# Reading the interface between a minibinder and an EVE domain

Our target is an EVE domain-containing protein from Alphaproteobacteria: MNYWLMKSEPDAFSYDDLVEKGRAEWDGVRNHAAQGHMRAMRKGDLSIFYHSNIGVEAVGIMEIVGEAAPDSTDETGKWIAVHVAPKEKFEKPVTLKTMKADPKLADMAMIRQSRLSVSPLTAAEFRHIVDLSKG

Our starting design is an 88-residue minibinder: MKELADKIIEFAQEYAKKYPEFSAWGFYFEEEDELIITIESKEEPPDEEKLKEAIKELKNKIEKRFGVKVKELLGEEGMQNLLVDFNQ

Backbone model:
């Protein structure tokens, strides 16, 4: 099982929107490194749902429920998307400020490659973010 | 090609040191045998023209130093990307 972090602007698509839909295509990703990470995703992998731009915080867990397939918004045929389903909304969102200040999270890929919208997490990083969401 | 990809990432990171406003990073994707190198701007807003100039220079230096074929990919806000494809 692998762990990920995926960013979405809440004005465009929030965690609550995912909960209402029950399942969604993670479409529109046009960065080659992010696409490489998405091709590595497998059903049952877990991802942090991260709200970017507004809020700037980890807000929940989603599960990968559909592996890489053609992105329905891509007319060129070059890009892929995965499908996700909600798993757990965090009781307490974990802010970017909190993550940057935490020595267990300071070297995480999302912080080192701050503009990248899809990045890997170690199992330890994932578990620590979830722990922070409960405390 | 993991070992060569690591050397290219290190070279790109060393190149980026002359630009304190930029950072360089890379990811090697083993299944595709491909390396993506990125220069990211720390500035808000980013200087996109300077990024484009830097990525073109880096591309040429990587090709010359390592003898590999390098392609510029579409850039994004604050990021410019190179593909090093180790498949022929």
């Amino acid at each position: 099982m692998n762990y990920w972090l995926m960013k979405s602007e809440p004005d465009a698509f929030s965690y609550d929107d995912l909960v209402e839909k029950g399942r969604a295509e993670w479409d529109g990703v046009r960065n080659h490194a992010a696409q490489g990470h998405m091709r590595a995703m497998r059903k049952g992998d877990l991802s942090i749902f991260y709200h970017s731009n507004i809020g700037v915080e980890a807000v929940g867990i989603m599960e990968i429920v559909g592996e890489a397939a053609p992105d329905s918004t891509d007319e060129t045929g070059k890009w892929i998307a995965v499908h996700v389903a909600p798993k757990e909304k965090f009781e307490k969102p974990v802010t970017l400020k909190t993550m940057k200040a935490d020595p267990k999270l300071a070297d995480m890929a999302m912080i080192r490659q701050s503009r990248l919208s899809v990045s890997p997490l170690t199992a330890a990083e994932f578990r620590h973010i979830v722990d922070l969401s409960k405390g | 090609m993991k070992e060569l990809a690591d050397k290219i990432i290190e070279f790109a990171q060393e190149y980026a040191k002359k630009y304190p406003e930029f950072s360089a990073w890379g990811f090697y994707f083993e299944e595709e045998d491909e390396l993506i190198i990125t220069i990211e701007s720390k500035e808000e807003p980013p200087d996109e023209e300077k990024l484009k100039e830097a990525i073109k220079e880096l591309k040429n230096k990587i090709e010359k130093r390592f003898g590999v074929k390098v392609k510029e990919l579409l850039g994004e806000e604050g990021m410019q990307n190179l593909l090093v494809d180790f498949n022929q």

The site has two parts. One runs from target Asn31 into a helix carrying His32, Ala33, Gly36 and His37. The other comprises target Arg112 and the loop of Gln113, Ser114, Arg115 and Leu116. The binder's first strand lays Trp25, Phe27 and Phe29 across these surfaces, while its Glu40, Ser41, Glu43, Glu44 and Met79 gather around target Arg115.

All the structures and binding effects we discuss come from computation, and none has been measured. We compare each mutant with its parent, the best design up to that point.

## p.Glu40Tyr/p.Leu73Gln

Our first mutant, p.Glu40Tyr/p.Leu73Gln, comes out far behind in the prediction. In the parent, binder Glu40 hydrogen-bonds to target Ser114 and to the backbone of Ser114 and Arg115, while binder Leu73 rests against target His32. The mutant cannot be placed reliably on the target. Tyrosine probably cannot reproduce the carboxylate's hydrogen bonds, but the polar glutamine may share the blame.

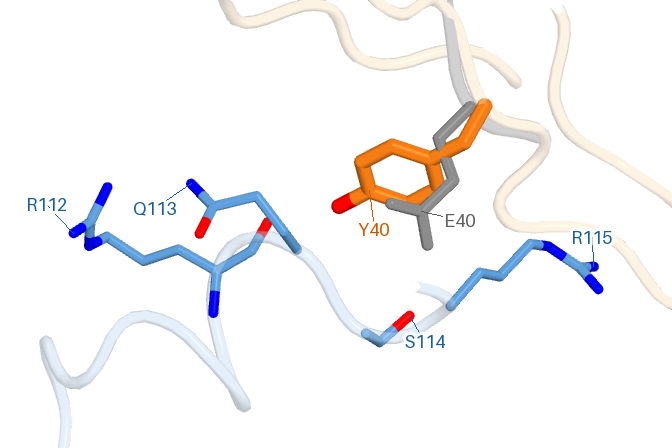
Binder p.Glu40Tyr is overlaid on the parent's pose, old side chain gray and new orange, with target Arg112, Gln113, Ser114 and Arg115 in blue. The close-ups each come from a single predicted structure, whose polar contacts are dashed; only those that persist from model to model count as bonds in the text.

## p.Phe29Tyr/p.Glu77Ala/p.Met79Tyr

With p.Phe29Tyr/p.Glu77Ala/p.Met79Tyr, computed binding goes down sharply. Binder Phe29 normally covers target Ala33, Gly36 and His37, and binder Met79 lies against target Arg115, which binder Glu77 only grazes. No dependable complex emerges afterward. Either tyrosine might force a hydroxyl into a snug contact, though we cannot separate the three replacements.

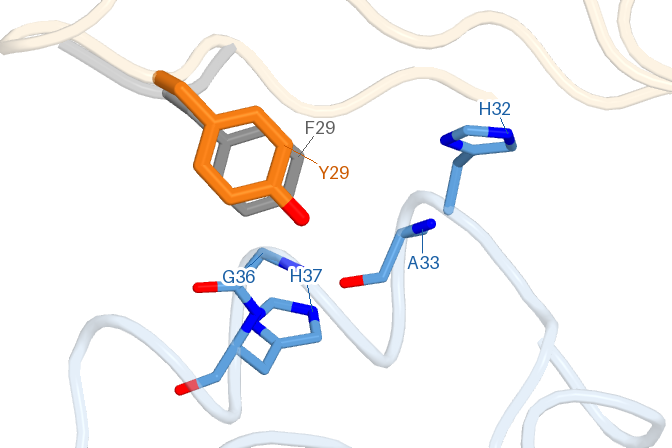
Binder p.Phe29Tyr is overlaid on the parent's pose beside target His32, Ala33, Gly36 and His37.

## p.Glu31Gln/p.Glu77Gly

The pair p.Glu31Gln/p.Glu77Gly leaves computed binding about level, so we keep the parent. Binder Glu31 forms a salt bridge with target Arg42, and glutamine makes a hydrogen bond there instead. Glycine at binder position 77 gives up a faint contact with target Arg115. Neither acidic side chain appears essential.

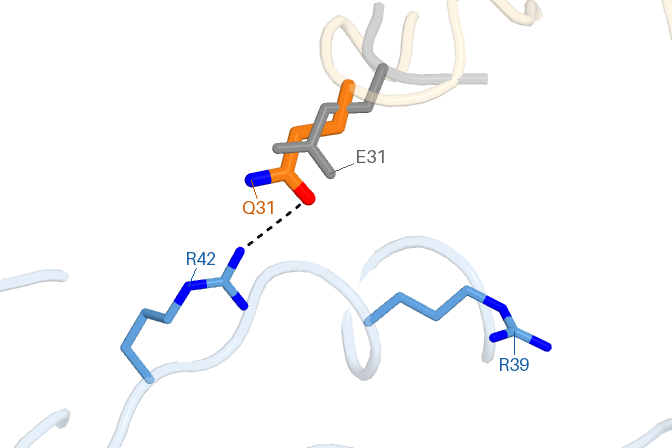
Binder p.Glu31Gln appears with target Arg39 and Arg42.

## p.Trp25Thr/p.Phe27Thr/p.Met79Trp

Next, p.Trp25Thr/p.Phe27Thr/p.Met79Trp is predicted to weaken binding greatly. The parent's Trp25 sits on target Ala33, Gln113 and Leu116, and its Phe27 on target His37, Gln113 and Leu116. The mutant's placement is uncertain. Two threonines offer much less nonpolar surface, and tryptophan at binder position 79 may crowd target Arg115.

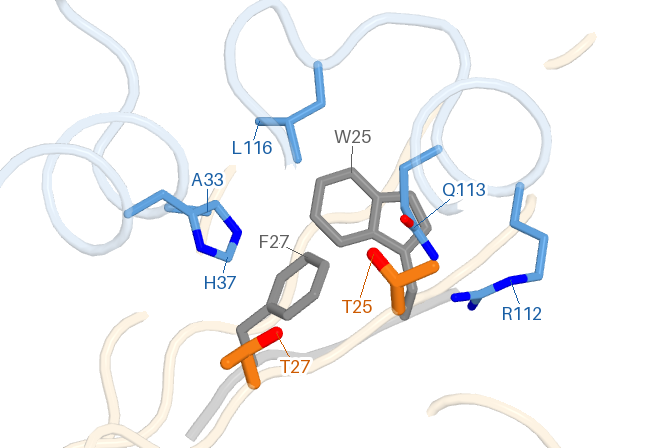
Binder p.Trp25Thr/p.Phe27Thr is overlaid on the parent's pose near target Ala33, His37, Gln113 and Leu116.

## p.Trp25Tyr/p.Phe27Met/p.Glu77Ile

Under p.Trp25Tyr/p.Phe27Met/p.Glu77Ile, the modelled interface deteriorates severely. Binder position 25 stays aromatic and position 27 stays hydrophobic, yet we get no trustworthy arrangement of the two chains. Perhaps tyrosine cannot span target Ala33, Gln113 and Leu116 as the larger indole does, although the methionine or isoleucine could also be responsible.

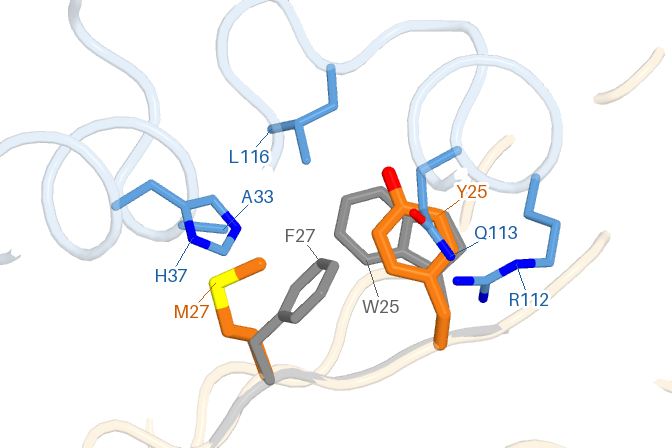
Binder p.Trp25Tyr/p.Phe27Met is superposed on the parent's pose by target Ala33, His37, Gln113 and Leu116.

## p.Phe27Val/p.Leu73Ala/p.Met79Phe

The mutant p.Phe27Val/p.Leu73Ala/p.Met79Phe is expected to reduce affinity substantially. It shrinks the binder side chain facing target His37, trims the one on target His32, and swaps the flexible methionine beside target Arg115 for a rigid ring. With three contacts altered and no settled binding mode, we cannot single out a cause.

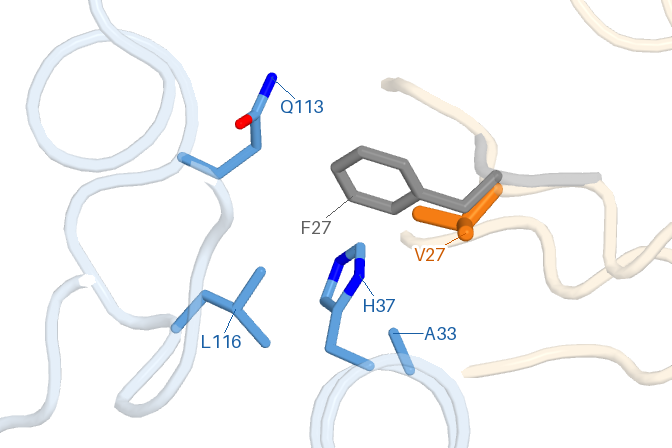
Binder p.Phe27Val is overlaid on the parent's pose among target Ala33, His37, Gln113 and Leu116.

## p.Trp25Thr/p.Leu73Asn

Computed binding goes down steeply for p.Trp25Thr/p.Leu73Asn. Small polar residues replace both the indole that reaches from target Ala33 to Leu116 and the leucine on target His32, and the binder finds no clear seat. Lost nonpolar packing is a plausible reason, at either position or both.

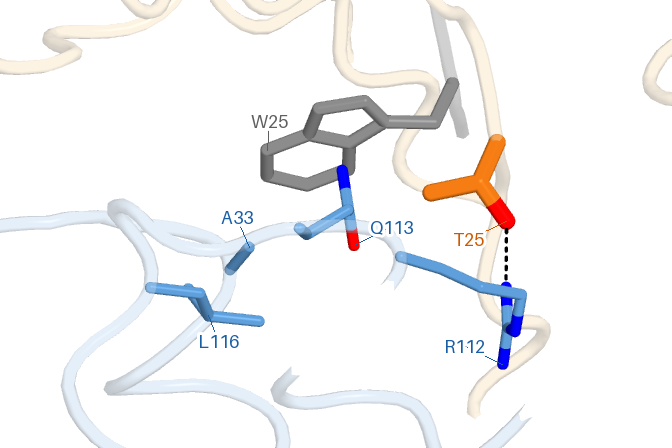
Binder p.Trp25Thr is shown with target Ala33, Arg112, Gln113 and Leu116.

## p.Glu43Val

A single replacement, p.Glu43Val, comes out far behind in the prediction. Binder Glu43 hydrogen-bonds to target Arg115 through its backbone, which valine also has, so the contact alone doesn't explain why the complex becomes uncertain. One possibility is that a beta-branched, nonpolar residue disfavors the loop shape that presents this backbone.

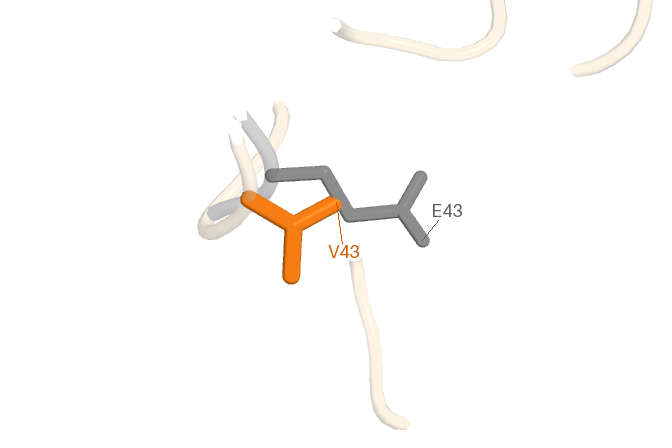
Binder p.Glu43Val is overlaid on the parent's pose, with no target residue near enough to draw.

## p.Met1Gln/p.Leu74Pro/p.Gly75Asp

With p.Met1Gln/p.Leu74Pro/p.Gly75Asp, the modelled interface improves, and this mutant becomes the parent. None of the three original residues holds a steady contact with the target. Afterward, binder Pro74 just brushes target His32, and binder Ile36 stops packing against that histidine. These contacts hardly explain the gain. Proline and aspartate may steady the loop carrying binder Leu73 and Glu76, but the credit belongs to the set.

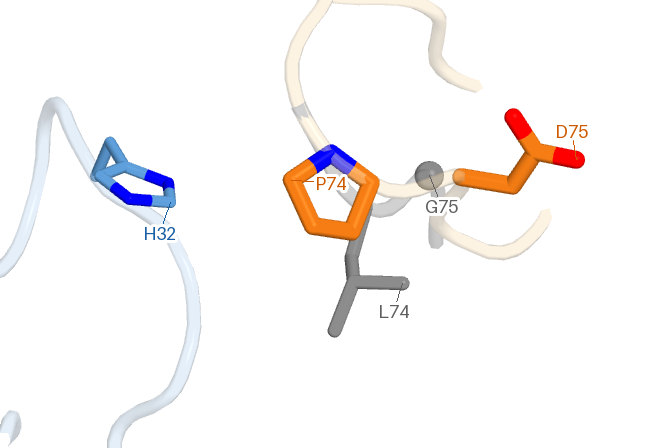
Binder p.Leu74Pro/p.Gly75Asp is drawn with target His32.

## p.Glu77Lys

Reversing a charge with p.Glu77Lys leaves predicted affinity essentially unchanged, and the parent stays. Both side chains merely skim target Arg115, while binder Glu40 loses some packing on target Ser114. Even near an arginine, charge seems to matter little at so marginal a contact.

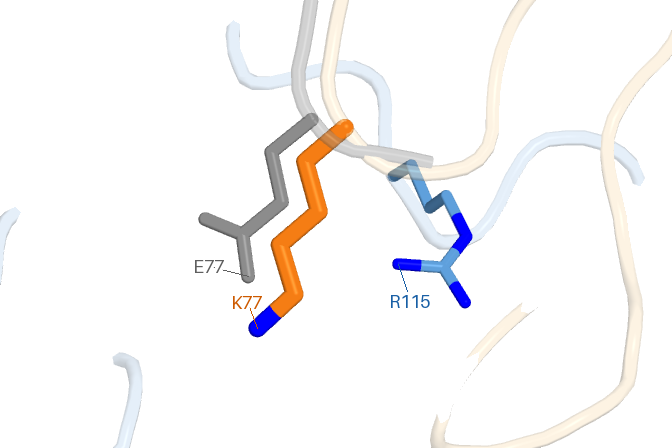
Binder p.Glu77Lys appears beside target Arg115.

## p.Phe27Val

On its own, p.Phe27Val is predicted to strengthen binding greatly, and we carry it forward. In this parent, binder Phe27 presses on target His37, Gln113, Leu116 and Pro120, whereas valine only lightly meets target Ala33, His37 and Gln113. Binder Glu31 also loses its salt bridge to target Arg42, and binder Glu40 its packing on target Gln113 and Ser114.

So why would less contact help? Perhaps the ring is too bulky here, and valine, which suits a strand, lets its neighbors settle. Recall that this replacement fared badly alongside p.Leu73Ala/p.Met79Phe in the starting design: a group's result need not apply to each member.

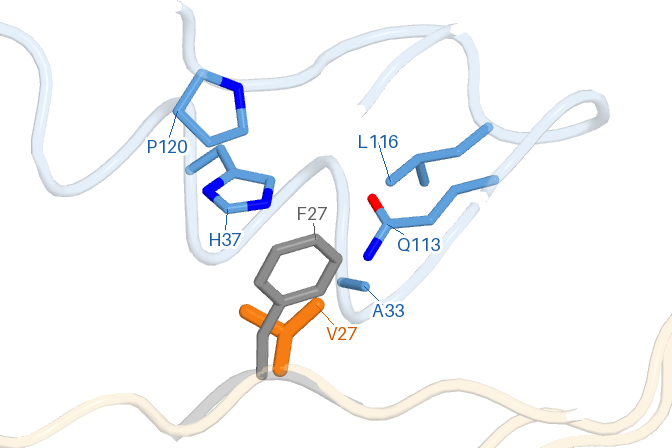
Binder p.Phe27Val is shown among target Ala33, His37, Gln113, Leu116 and Pro120.

## p.Val27Thr/p.Phe29Met

The modelled interface deteriorates markedly with p.Val27Thr/p.Phe29Met. Binder Thr27 sits more firmly on target Ala33 and His37 than valine does, but binder Met29 keeps only target Gly36, losing the ring's contacts with Ala33 and His37. The salt bridge from binder Glu31 to target Arg42 returns without rescuing the mutant. The cost may come from losing a flat ring over the helix, burying a hydroxyl, or both.

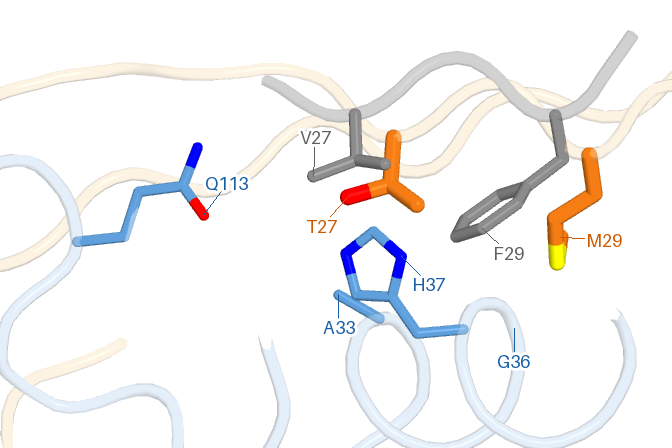
Binder p.Val27Thr/p.Phe29Met faces target Ala33, Gly36, His37 and Gln113.

## p.Glu43Ser

In the prediction, p.Glu43Ser comes out about even, and we don't adopt it. Serine preserves the backbone hydrogen bond to target Arg115, so the glutamate's charge looks dispensable. That suggests the earlier trouble lay with valine's shape or nonpolar character, although the parents differ.

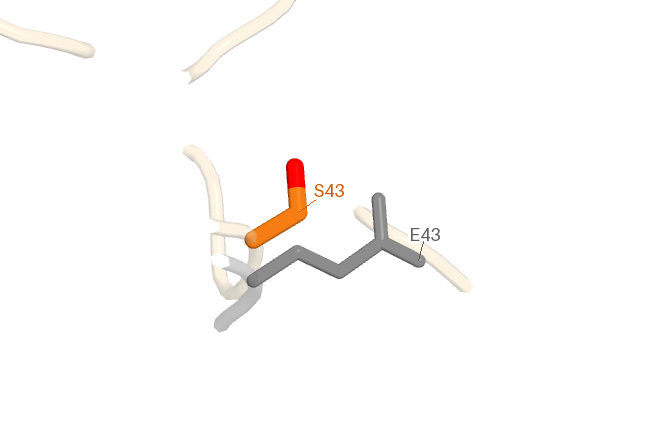
Binder p.Glu43Ser is shown with no target residue within drawing distance.

## p.Glu77Lys/p.Asn81Ser

Computed binding goes up with p.Glu77Lys/p.Asn81Ser, which becomes our parent. Binder Lys77 stays at the fringe of target Arg115, and binder Ser81 drops the asparagine's slight contact with target Asn31. The lysine alone was neutral in an earlier parent, which points toward the serine or the combination. The serine is untested alone, however, and the contacts offer no clear explanation.

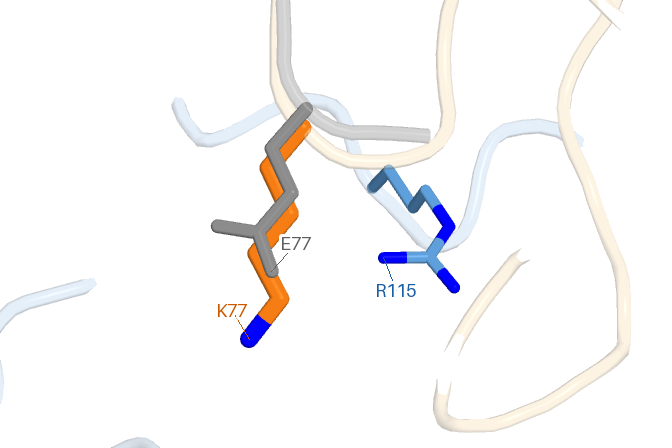
Binder p.Glu77Lys is drawn near target Arg115.

## p.Met79Gly

Removing a side chain with p.Met79Gly is expected to reduce affinity drastically. Binder Met79 lies against target Arg115, and with glycine there the model cannot dock the binder with confidence. Here we can assign the effect to one position. Glycine probably both withdraws support from the arginine and loosens the binder's fourth strand.

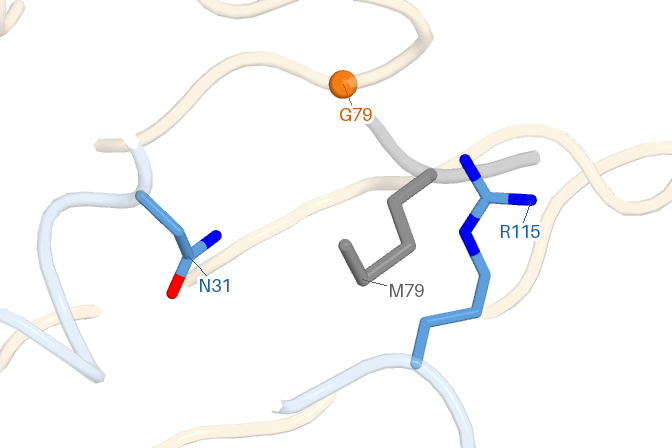
Binder p.Met79Gly appears with target Asn31 and Arg115.

## p.Trp25Glu/p.Gly26Asn/p.Glu76Leu

The mutant p.Trp25Glu/p.Gly26Asn/p.Glu76Leu falls far behind in the prediction. It puts a charge where the indole meets target Ala33, Gln113 and Leu116, adds bulk where binder Gly26 grazes target Gln113, and removes the carboxylate from binder Glu76, a hydrogen-bonding partner of target Asn31. Any of these could account for its poorly defined placement.

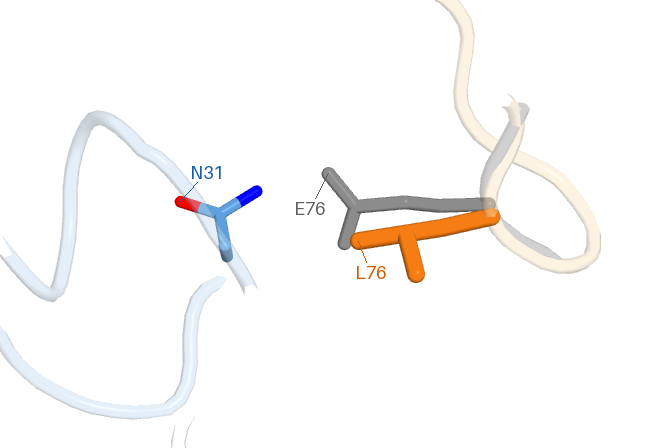
Binder p.Glu76Leu is overlaid on the parent's pose beside target Asn31.

## p.Ile36Val/p.Glu76Asp

Shortening two side chains with p.Ile36Val/p.Glu76Asp leaves the modelled interface about as good as before, and the parent stands. Binder Val36 still rests on target Ala33. Binder Asp76 keeps the hydrogen bond to target Asn31 but not the packing, and the backbone bond from binder Gly78 to target Arg115 disappears. Preserving each side chain's chemistry seems to be enough.

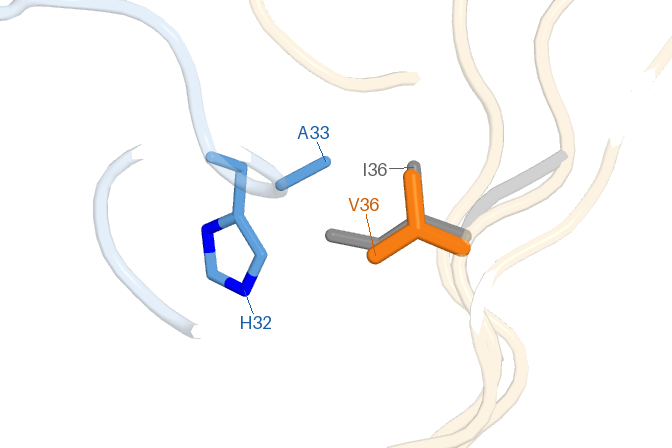
Binder p.Ile36Val is shown next to target His32 and Ala33.

## p.Ile36Val/p.Lys42Leu/p.Asn60Glu

Computed binding holds roughly steady with p.Ile36Val/p.Lys42Leu/p.Asn60Glu, so these replacements are left behind. Binder Val36 now meets target His32 as well as Ala33, while binder Trp25 loses its packing on that alanine. Binder positions 42 and 60 have no lasting target contact before or after, which fits the neutral result.

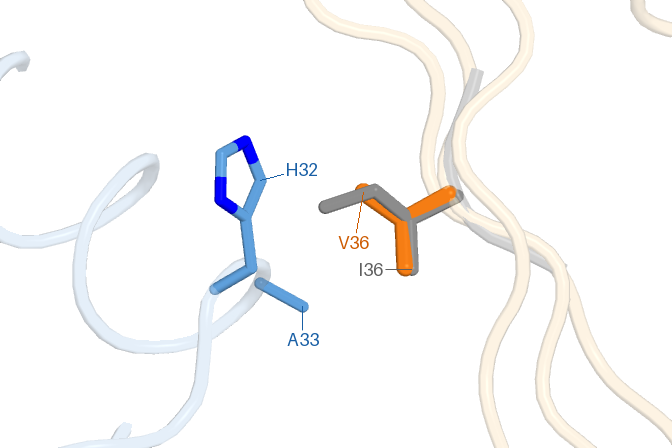
Binder p.Ile36Val appears in this mutant with target His32 and Ala33.

## What this target wants from a binder

The best design carries p.Met1Gln/p.Phe27Val/p.Leu74Pro/p.Gly75Asp/p.Glu77Lys/p.Asn81Ser. It comes out far ahead of the start in the prediction, with a confidently modelled interface.

Here is its sequence: QKELADKIIEFAQEYAKKYPEFSAWGVYFEEEDELIITIESKEEPPDEEKLKEAIKELKNKIEKRFGVKVKELPDEKGMQSLLVDFNQ

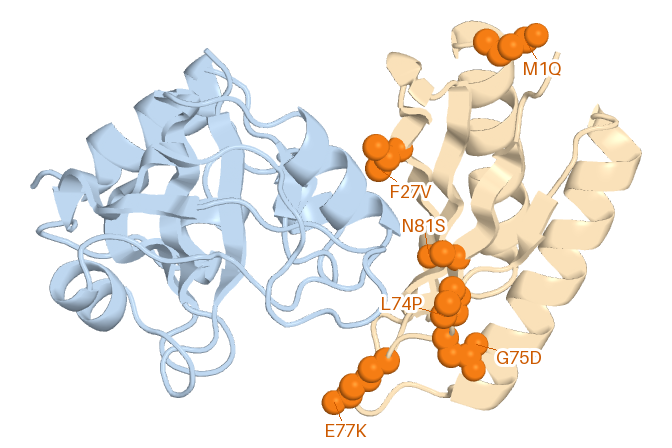
The whole final complex shows the target in pale blue and the binder in pale orange, with side chains that differ from the start as orange spheres.

The predictions favor a binder that surrounds target Arg115. Binder Glu44 supplies a salt bridge, the backbones of Ser41, Glu43 and Gly78 supply hydrogen bonds, and Met79 supplies a long, flexible, nonpolar side chain. The carboxylate of binder Glu40 holds target Ser114 and the adjoining backbone. Glycine at binder position 79 and valine at 43 are each strongly disfavored, whereas serine at 43 is tolerated.

Along the binder's first strand, they favor two aromatics flanking a small hydrophobic residue: Trp25 on target Ala33, Gln113 and Leu116, Phe29 over target Ala33, Gly36 and His37, and valine in preference to phenylalanine at 27. Nearby, the modelled interface uses binder Leu73 on target His32, isoleucine or valine at binder position 36 on target Ala33, and glutamate or aspartate at binder position 76 for target Asn31. Replacing binder Trp25, Phe29, Glu40 or Leu73 looks risky, though that evidence comes only from combined replacements.

Finally, the predictions give little reason to pursue a salt bridge with target Arg42, or extra contact for its own sake. They favor keeping the central contacts, avoiding excess bulk at binder position 27, and exploring the binder's lightly engaged positions between 74 and 81.